# Mutating an antibody Fv against an NTF2 fold protein

The target is an NTF2 fold domain-containing protein from an Acidobacteriota bacterium. The site combines a largely hydrophobic helical face, flanked by charged residues, with a neighbouring loop and strand.

Target sequence: MPDPDTAIRIAEIIWTPLYGRETVAGQSPIKAELRDNVWTVTGSGPPENALFAFIFQTDGRILSVGRGPVDG

Starting antibody Fv: VH: QVQLVESGGGVVQPGRSLRLSCAASGFTLSDYLMHWIRQSPGKGLEWVAIIFFNSDSTYYADSVKGRFTISRDNSKNTLYLQMNSLRAEDTAVYYCAKDPVTLENPDFAMDVWGQGTTVTVSS VL: DIQMTQSPSTLSTSVGDRVTITCRASQSISEYLAWYQQKPGKAPKLLIYKASTLQSGVPSRFSGSGSGTEFTLTISSLQPDDFATYYCQQNDQGFTFGQGTKLEIK

All structures and effects on binding described here are computed, and none has been measured. Binder residues carry the label HC (heavy chain) or LC (light chain) and are numbered sequentially along each chain; unlabelled residues belong to the target. Each round mutates the current lead, the best design so far, and is judged against it.

## CDR-H2 and CDR-H3 on the helical face

Round 1 combines HC Phe52 to Leu with HC Ser55 to Asn, and predicted affinity falls. The ring of HC Phe52 lies against Ile14 and Pro17, whereas the smaller leucine reaches only Ile14. HC Asn55 adds Arg61 to the existing contact with Ile62, but HC Tyr59 loses Pro17 and HC Phe108 loses Ile13. Thinner coverage of the helical face may explain the result, though neither mutation can be blamed alone.

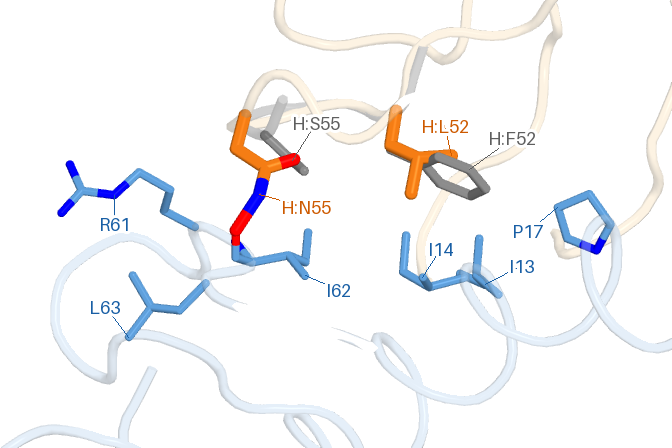
HC Phe52 to Leu and HC Ser55 to Asn near Ile14, Pro17, Arg61 and Ile62, with old side chains in gray, new ones in orange and target residues in blue. In every panel, a dashed line is a polar contact in that particular model; the text goes by what most predictions agree on, which may be fewer bonds.

In round 2, HC Phe53 to Leu leaves predicted affinity about the same. The binder adopts a different pose: where the phenylalanine rests on Ile13, the leucine sits among Phe56, Arg61, Ile62 and Leu63, with a main-chain hydrogen bond to Leu63. These contacts belong to another arrangement with no evident advantage, so the starting design remains the current lead.

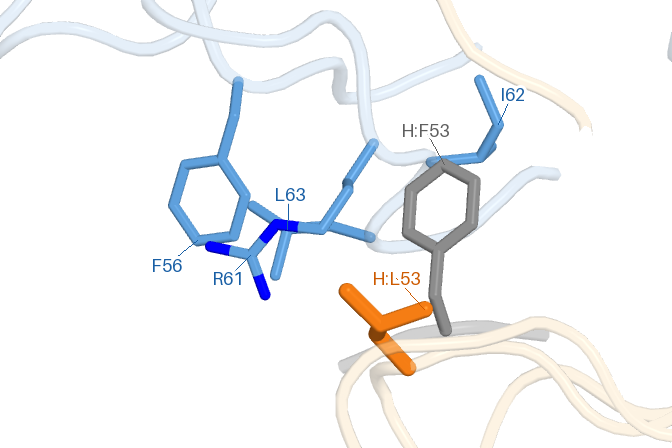
HC Phe53 to Leu near Phe56, Arg61, Ile62 and Leu63, with the old binder superimposed on the new pose.

Round 3 pairs HC Tyr59 to Ser with HC Phe108 to Leu, and the predicted effect is negative. HC Tyr59 covers Pro17 and Leu18, while serine only grazes Leu18. In CDR-H3, HC Phe108 spans Ile13, Thr16, Pro17 and Arg21, of which leucine retains just Pro17. HC Phe52 picks up Leu18, but this apparently cannot replace two broad aromatic surfaces, and the pair is dropped.

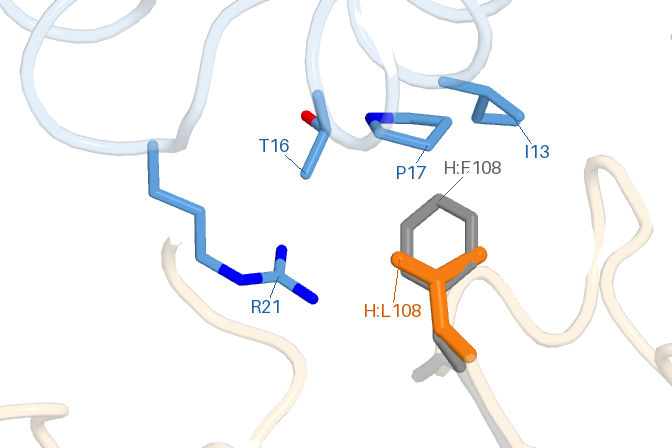
HC Phe108 to Leu beside Ile13, Thr16, Pro17 and Arg21.

## The helical face and its Arg21 edge

Round 4 introduces HC Phe52 to Leu and LC Asn91 to Asp; predicted affinity rises. In CDR-L3, LC Asn91 hardly meets Arg21, but the negatively charged aspartate forms a salt bridge with it, along with a hydrogen bond from its backbone. HC Leu52 keeps Ile14 and trades Pro17 for Leu18. Nearby, HC Ile50 gains Pro17, HC Phe53 gains Ile14 and HC Ser55 hydrogen-bonds to the Ile62 backbone, while HC Tyr59 leaves Pro17 and LC Asp92 stops packing against Arg21.

Because HC Leu52 also appears in round 1, the salt bridge is the more tempting explanation, but neither round isolates a mutation. Both changes enter the current lead.

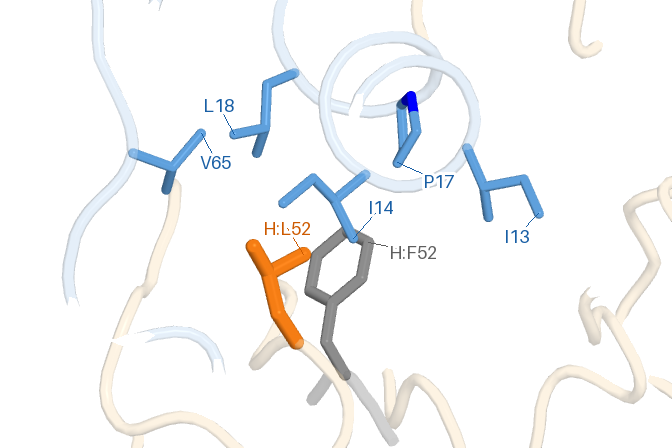
HC Phe52 to Leu among Ile13, Ile14, Pro17, Leu18 and Val65.

With HC Leu33 to Phe and LC Asp92 to Tyr in round 5, the modelled interaction gets stronger. In the current lead, HC Leu33 of CDR-H1 merely brushes Pro17; the larger phenylalanine lies across Ile13, Ile14 and Pro17. LC Tyr92 preserves the main-chain hydrogen bond with Arg21 and adds packing against Arg21 and Glu22. Each ring plausibly covers surface that the shorter residue leaves open, and both are carried forward, their separate shares unknown.

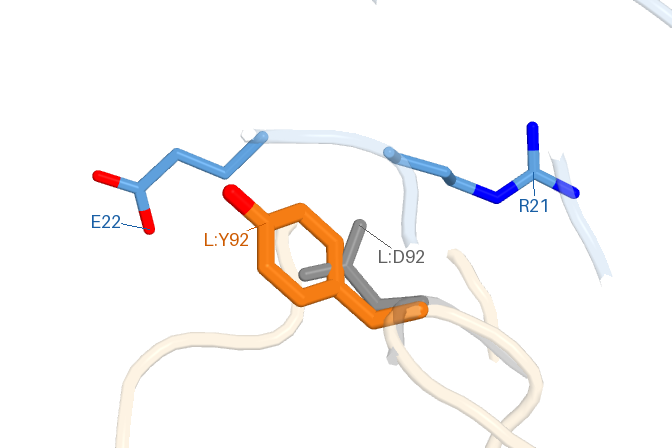
LC Asp92 to Tyr beside Arg21 and Glu22.

## The loop from Asp59 to Ile62

Round 6 tests HC Asn54 to Tyr with LC Tyr32 to Leu, and predicted affinity falls sharply. HC Asn54 hydrogen-bonds to the backbone of Asp59 and Gly60, rests against Arg61 and pairs its own backbone with that of Ile62. Tyrosine only skims Gly60 and Arg61. In CDR-L1, leucine maintains the contact that LC Tyr32 makes with Arg21, while HC Phe108 gains Arg21 and loses Ile13. The lost loop bonds are a likely cause, although the LC mutation may contribute. Neither is kept.

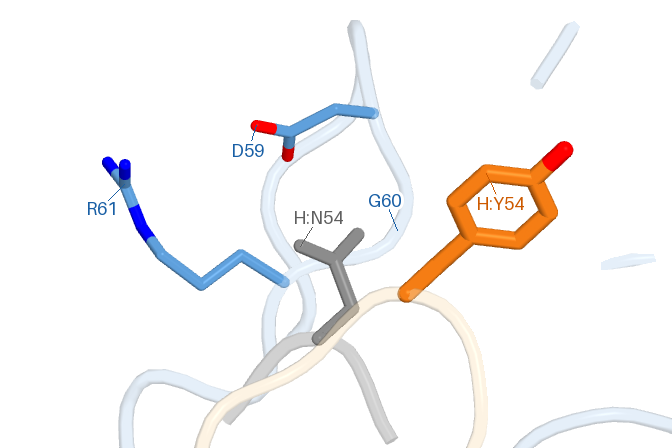
HC Asn54 to Tyr next to Asp59, Gly60 and Arg61.

Round 7 makes HC Asn54 to Leu alone, and the modelled interaction gets weaker. The main-chain bond with Ile62 survives, but the bonds to Asp59 and Gly60 and the Arg61 contact disappear. HC Phe53 also loses Ile14, and HC Phe108 loses Ile13. Leucine is close to asparagine in size but has no amide, which suggests that this loop needs a polar partner for its backbone. The asparagine stays.

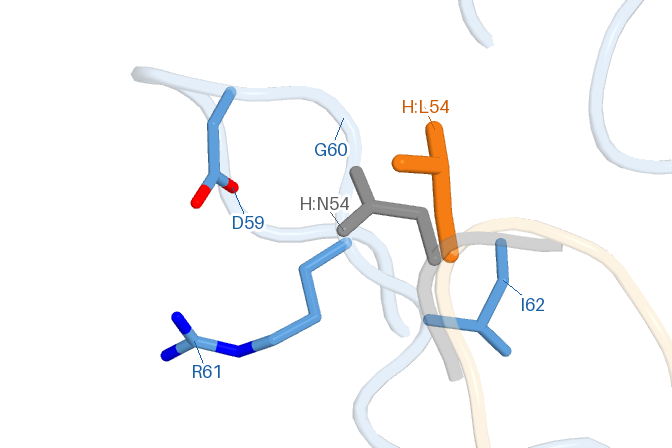
HC Asn54 to Leu next to Asp59, Gly60, Arg61 and Ile62.

## The surface around Pro17

For HC Tyr59 to Ile and HC Phe108 to Asp, in round 8, the predicted effect is negative. HC Asp108 forms a salt bridge with Arg21 but gives up the ring's contacts with Ile13, Thr16 and Pro17. HC Ile59 holds Leu18 and adds Pro17, which HC Leu52 also gains and HC Ile50 loses; LC Gln93 parts from Gly20. A further charge pair with Arg21 seems a poor exchange for nonpolar packing, though the two mutations are not separated. The current lead is unchanged.

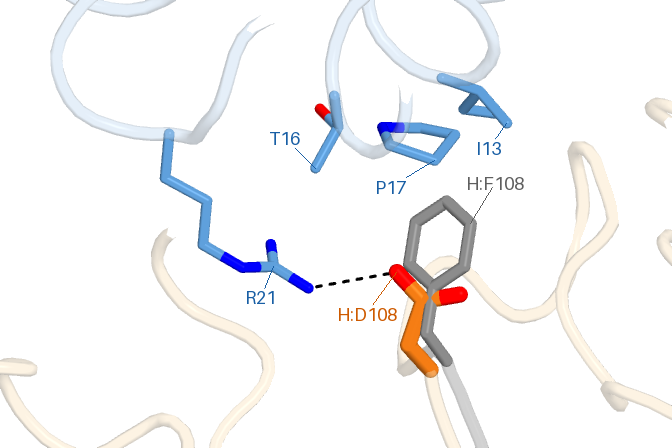
HC Phe108 to Asp beside Ile13, Thr16, Pro17 and Arg21.

Round 9 changes LC Gly94 to Pro, and predicted affinity falls. This CDR-L3 glycine has no consistent contact with the target. Proline makes only glancing contact with Pro17 and Gly20, and neighbouring LC Gln93 loses Gly20. Proline restricts the backbone and may disturb a loop shape that glycine allows, so glycine's value could be indirect. The mutation is discarded.

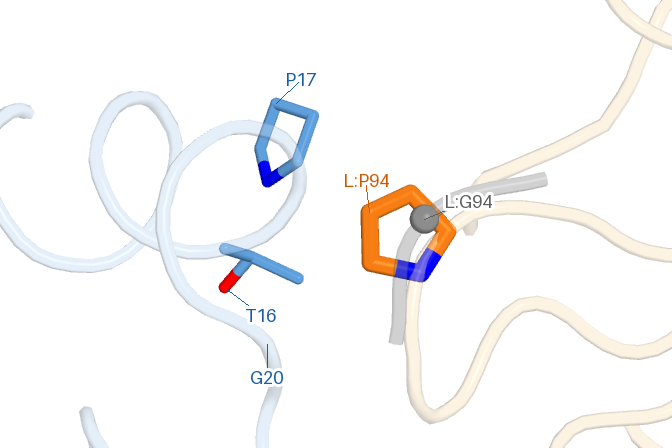
LC Gly94 to Pro near Thr16, Pro17 and Gly20.

In round 10, HC Phe33 to Tyr has a strongly negative predicted effect. Tyrosine still lies against Ile13 and Pro17 and adds hydrogen bonds to the backbone of Ile13 and Ile14, yet both it and HC Phe53 lose their packing against Ile14. Burying a hydroxyl in this nonpolar patch may cost more than the new bonds return, although the contacts alone do not account for so large a fall. Phenylalanine is retained.

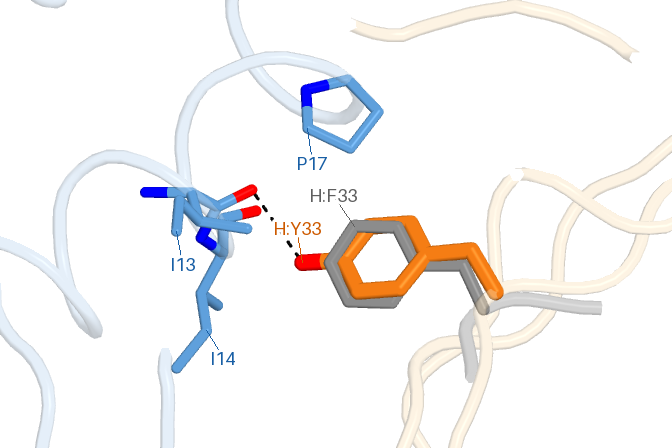
HC Phe33 to Tyr against Ile13, Ile14 and Pro17.

Round 11 takes HC Phe108 to His, and the modelled interaction gets much weaker. The smaller, more polar ring keeps Pro17 but no longer reaches Ile13 or Thr16. Together with the leucine and aspartate variants, this single mutation suggests that the position needs a large hydrophobic ring. HC Phe108 remains in place.

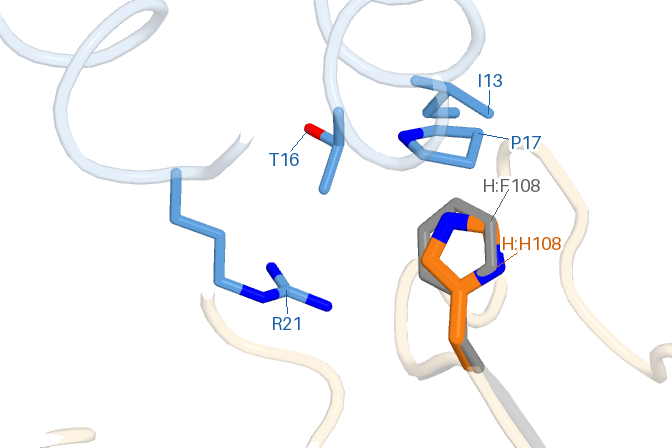
HC Phe108 to His beside Ile13, Thr16, Pro17 and Arg21.

## CDR-H2 and CDR-L3 on the flanks of the site

Round 12 changes HC Ser55 to Lys, and predicted affinity falls steeply. Serine sits against Ile62 and hydrogen-bonds to its backbone, whereas lysine finds no lasting contact. HC Asn54 rearranges, gaining packing and a different hydrogen bond at Ile62 while losing its main-chain pairing there and its Arg61 contact. HC Phe53 also leaves Ile13. A long, charged side chain probably cannot be accommodated so close to the target loop, and the serine is kept.

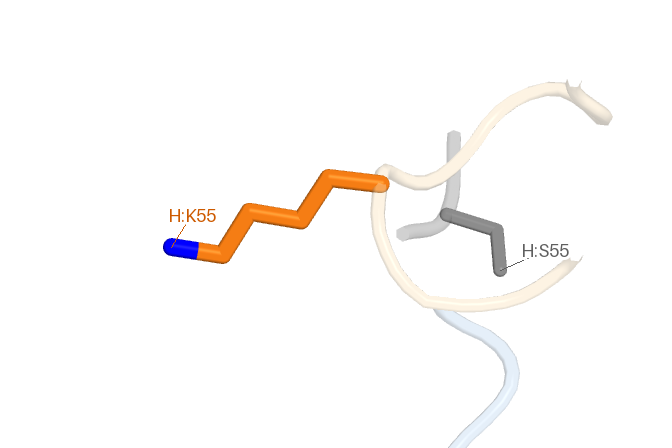
HC Ser55 to Lys, with the old binder superimposed on the new pose and no target residues drawn.

HC Asn54 to Gly and LC Phe95 to Trp come together in round 13, where the predicted effect is strongly negative. Glycine loses the asparagine's hydrogen bonds and scarcely reaches Arg61 and Ile62. LC Trp95 contacts Pro17, as phenylalanine does. HC Leu52 gains Pro17, but HC Tyr59 loses Leu18, HC Phe108 loses Ile13 and LC Gln93 loses Gly20. The result fits a need for the HC Asn54 amide, though the bulkier tryptophan may also unsettle its neighbours. Both mutations are dropped.

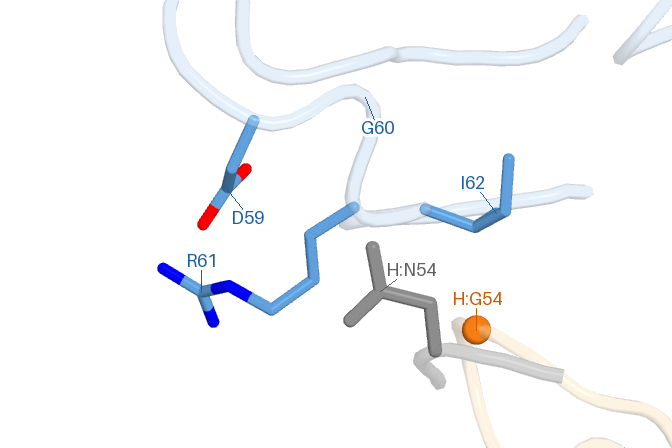
HC Asn54 to Gly next to Asp59, Gly60, Arg61 and Ile62.

Round 14 combines LC Asp91 to Ser with LC Phe95 to Trp, and the modelled interaction gets far weaker. Serine keeps the backbone hydrogen bond to Arg21 but, being uncharged, cannot form the salt bridge. LC Tyr92 loses its main-chain bond with Arg21 and gains a hydrogen bond to Glu22, while the tryptophan again rests on Pro17. This is consistent with a useful salt bridge, but tryptophan appears in two large declines and could share the blame. Neither change is adopted.

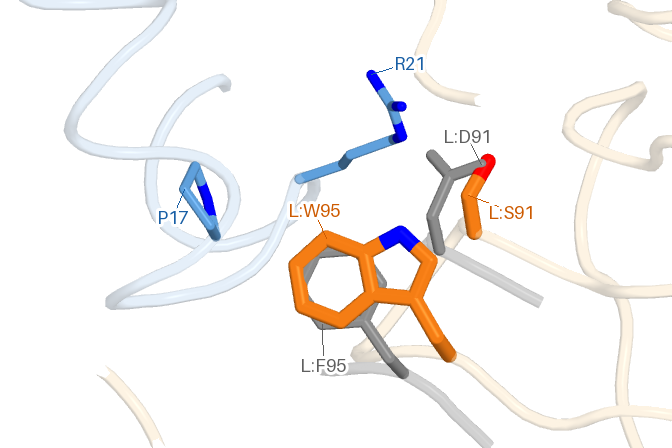
LC Asp91 to Ser and LC Phe95 to Trp near Pro17 and Arg21.

## The strand at Val65

Round 15 changes HC Ser57 to Ile, and predicted affinity rises. This CDR-H2 serine only just reaches Val65, whereas isoleucine settles against both Ile62 and Val65. The gain belongs to this one mutation, and probably comes from matching a branched nonpolar side chain to similar ones on the target. It joins the current lead.

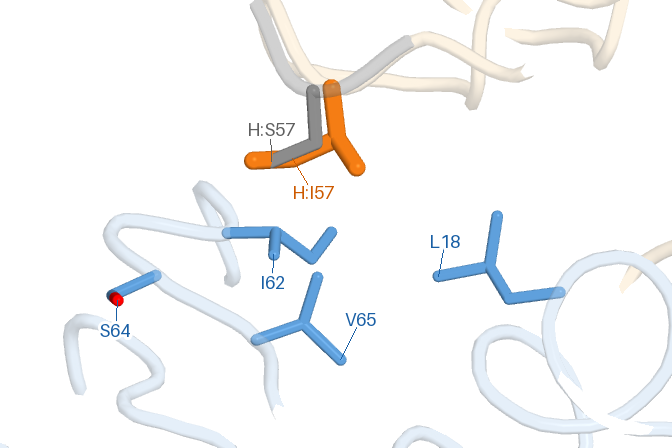
HC Ser57 to Ile among Leu18, Ile62, Ser64 and Val65.

Round 16 pairs HC Phe33 to Ala with HC Ile57 to Phe, and predicted affinity falls a long way. Alanine is too short to maintain the contacts with Ile13, Ile14 and Pro17. HC Phe57 keeps Ile62 and Val65 and adds Ser64. HC Leu52 and HC Tyr59 gain Pro17 as HC Ile50 loses it, while HC Phe53 loses Ile14 and HC Asn54 loses Arg61. Removing the ring from the helical face is the likelier cause, but extra bulk at the strand cannot be excluded. The pair is rejected.

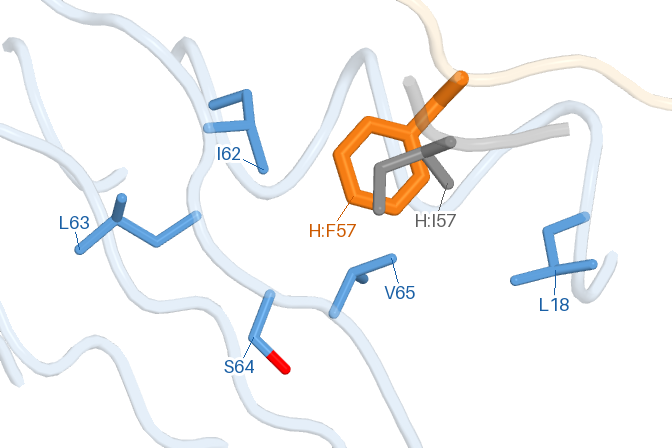
HC Ile57 to Phe among Leu18, Ile62, Leu63, Ser64 and Val65.

## The whole interface

The best design is the one from round 15. It carries HC Leu33 to Phe, HC Phe52 to Leu, HC Ser57 to Ile, LC Asn91 to Asp and LC Asp92 to Tyr. Its modelled interaction is far stronger than that of the starting design, and its interface is predicted with confidence.

Final antibody Fv: VH: QVQLVESGGGVVQPGRSLRLSCAASGFTLSDYFMHWIRQSPGKGLEWVAIILFNSDITYYADSVKGRFTISRDNSKNTLYLQMNSLRAEDTAVYYCAKDPVTLENPDFAMDVWGQGTTVTVSS VL: DIQMTQSPSTLSTSVGDRVTITCRASQSISEYLAWYQQKPGKAPKLLIYKASTLQSGVPSRFSGSGSGTEFTLTISSLQPDDFATYYCQQDYQGFTFGQGTKLEIK

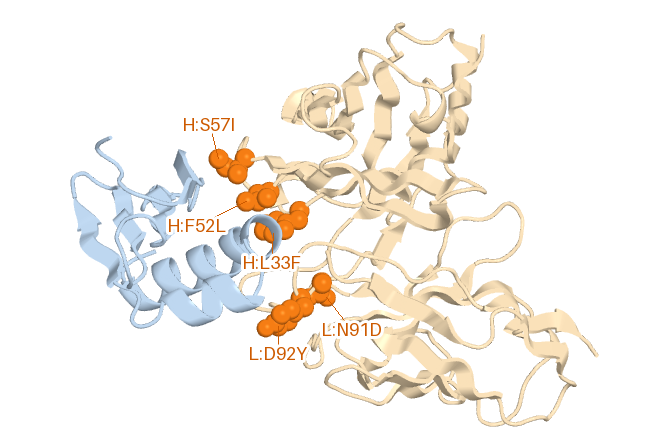
The whole final complex, with the target in pale blue, the binder in pale orange and side chains that differ from the start as orange spheres.

Against this target, the predictions favor hydrophobic cover over Ile13, Ile14 and Pro17, chiefly from HC Phe33 and HC Phe108, with an aliphatic side chain such as HC Ile57 against Ile62 and Val65. At the loop from Asp59 to Ile62, they favor the compact polar residues HC Asn54 and HC Ser55, which can hydrogen-bond to its backbone. At Arg21, they favor acidic LC Asp91 beside aromatic LC Tyr92, although that evidence comes only from paired mutations.

The predictions argue against polar or smaller replacements for HC Phe33 and HC Phe108, removal of the HC Asn54 amide, lysine in place of HC Ser55 and proline in place of LC Gly94. A new hydrogen bond or salt bridge is not expected to help when it comes at the cost of packing on the helical face.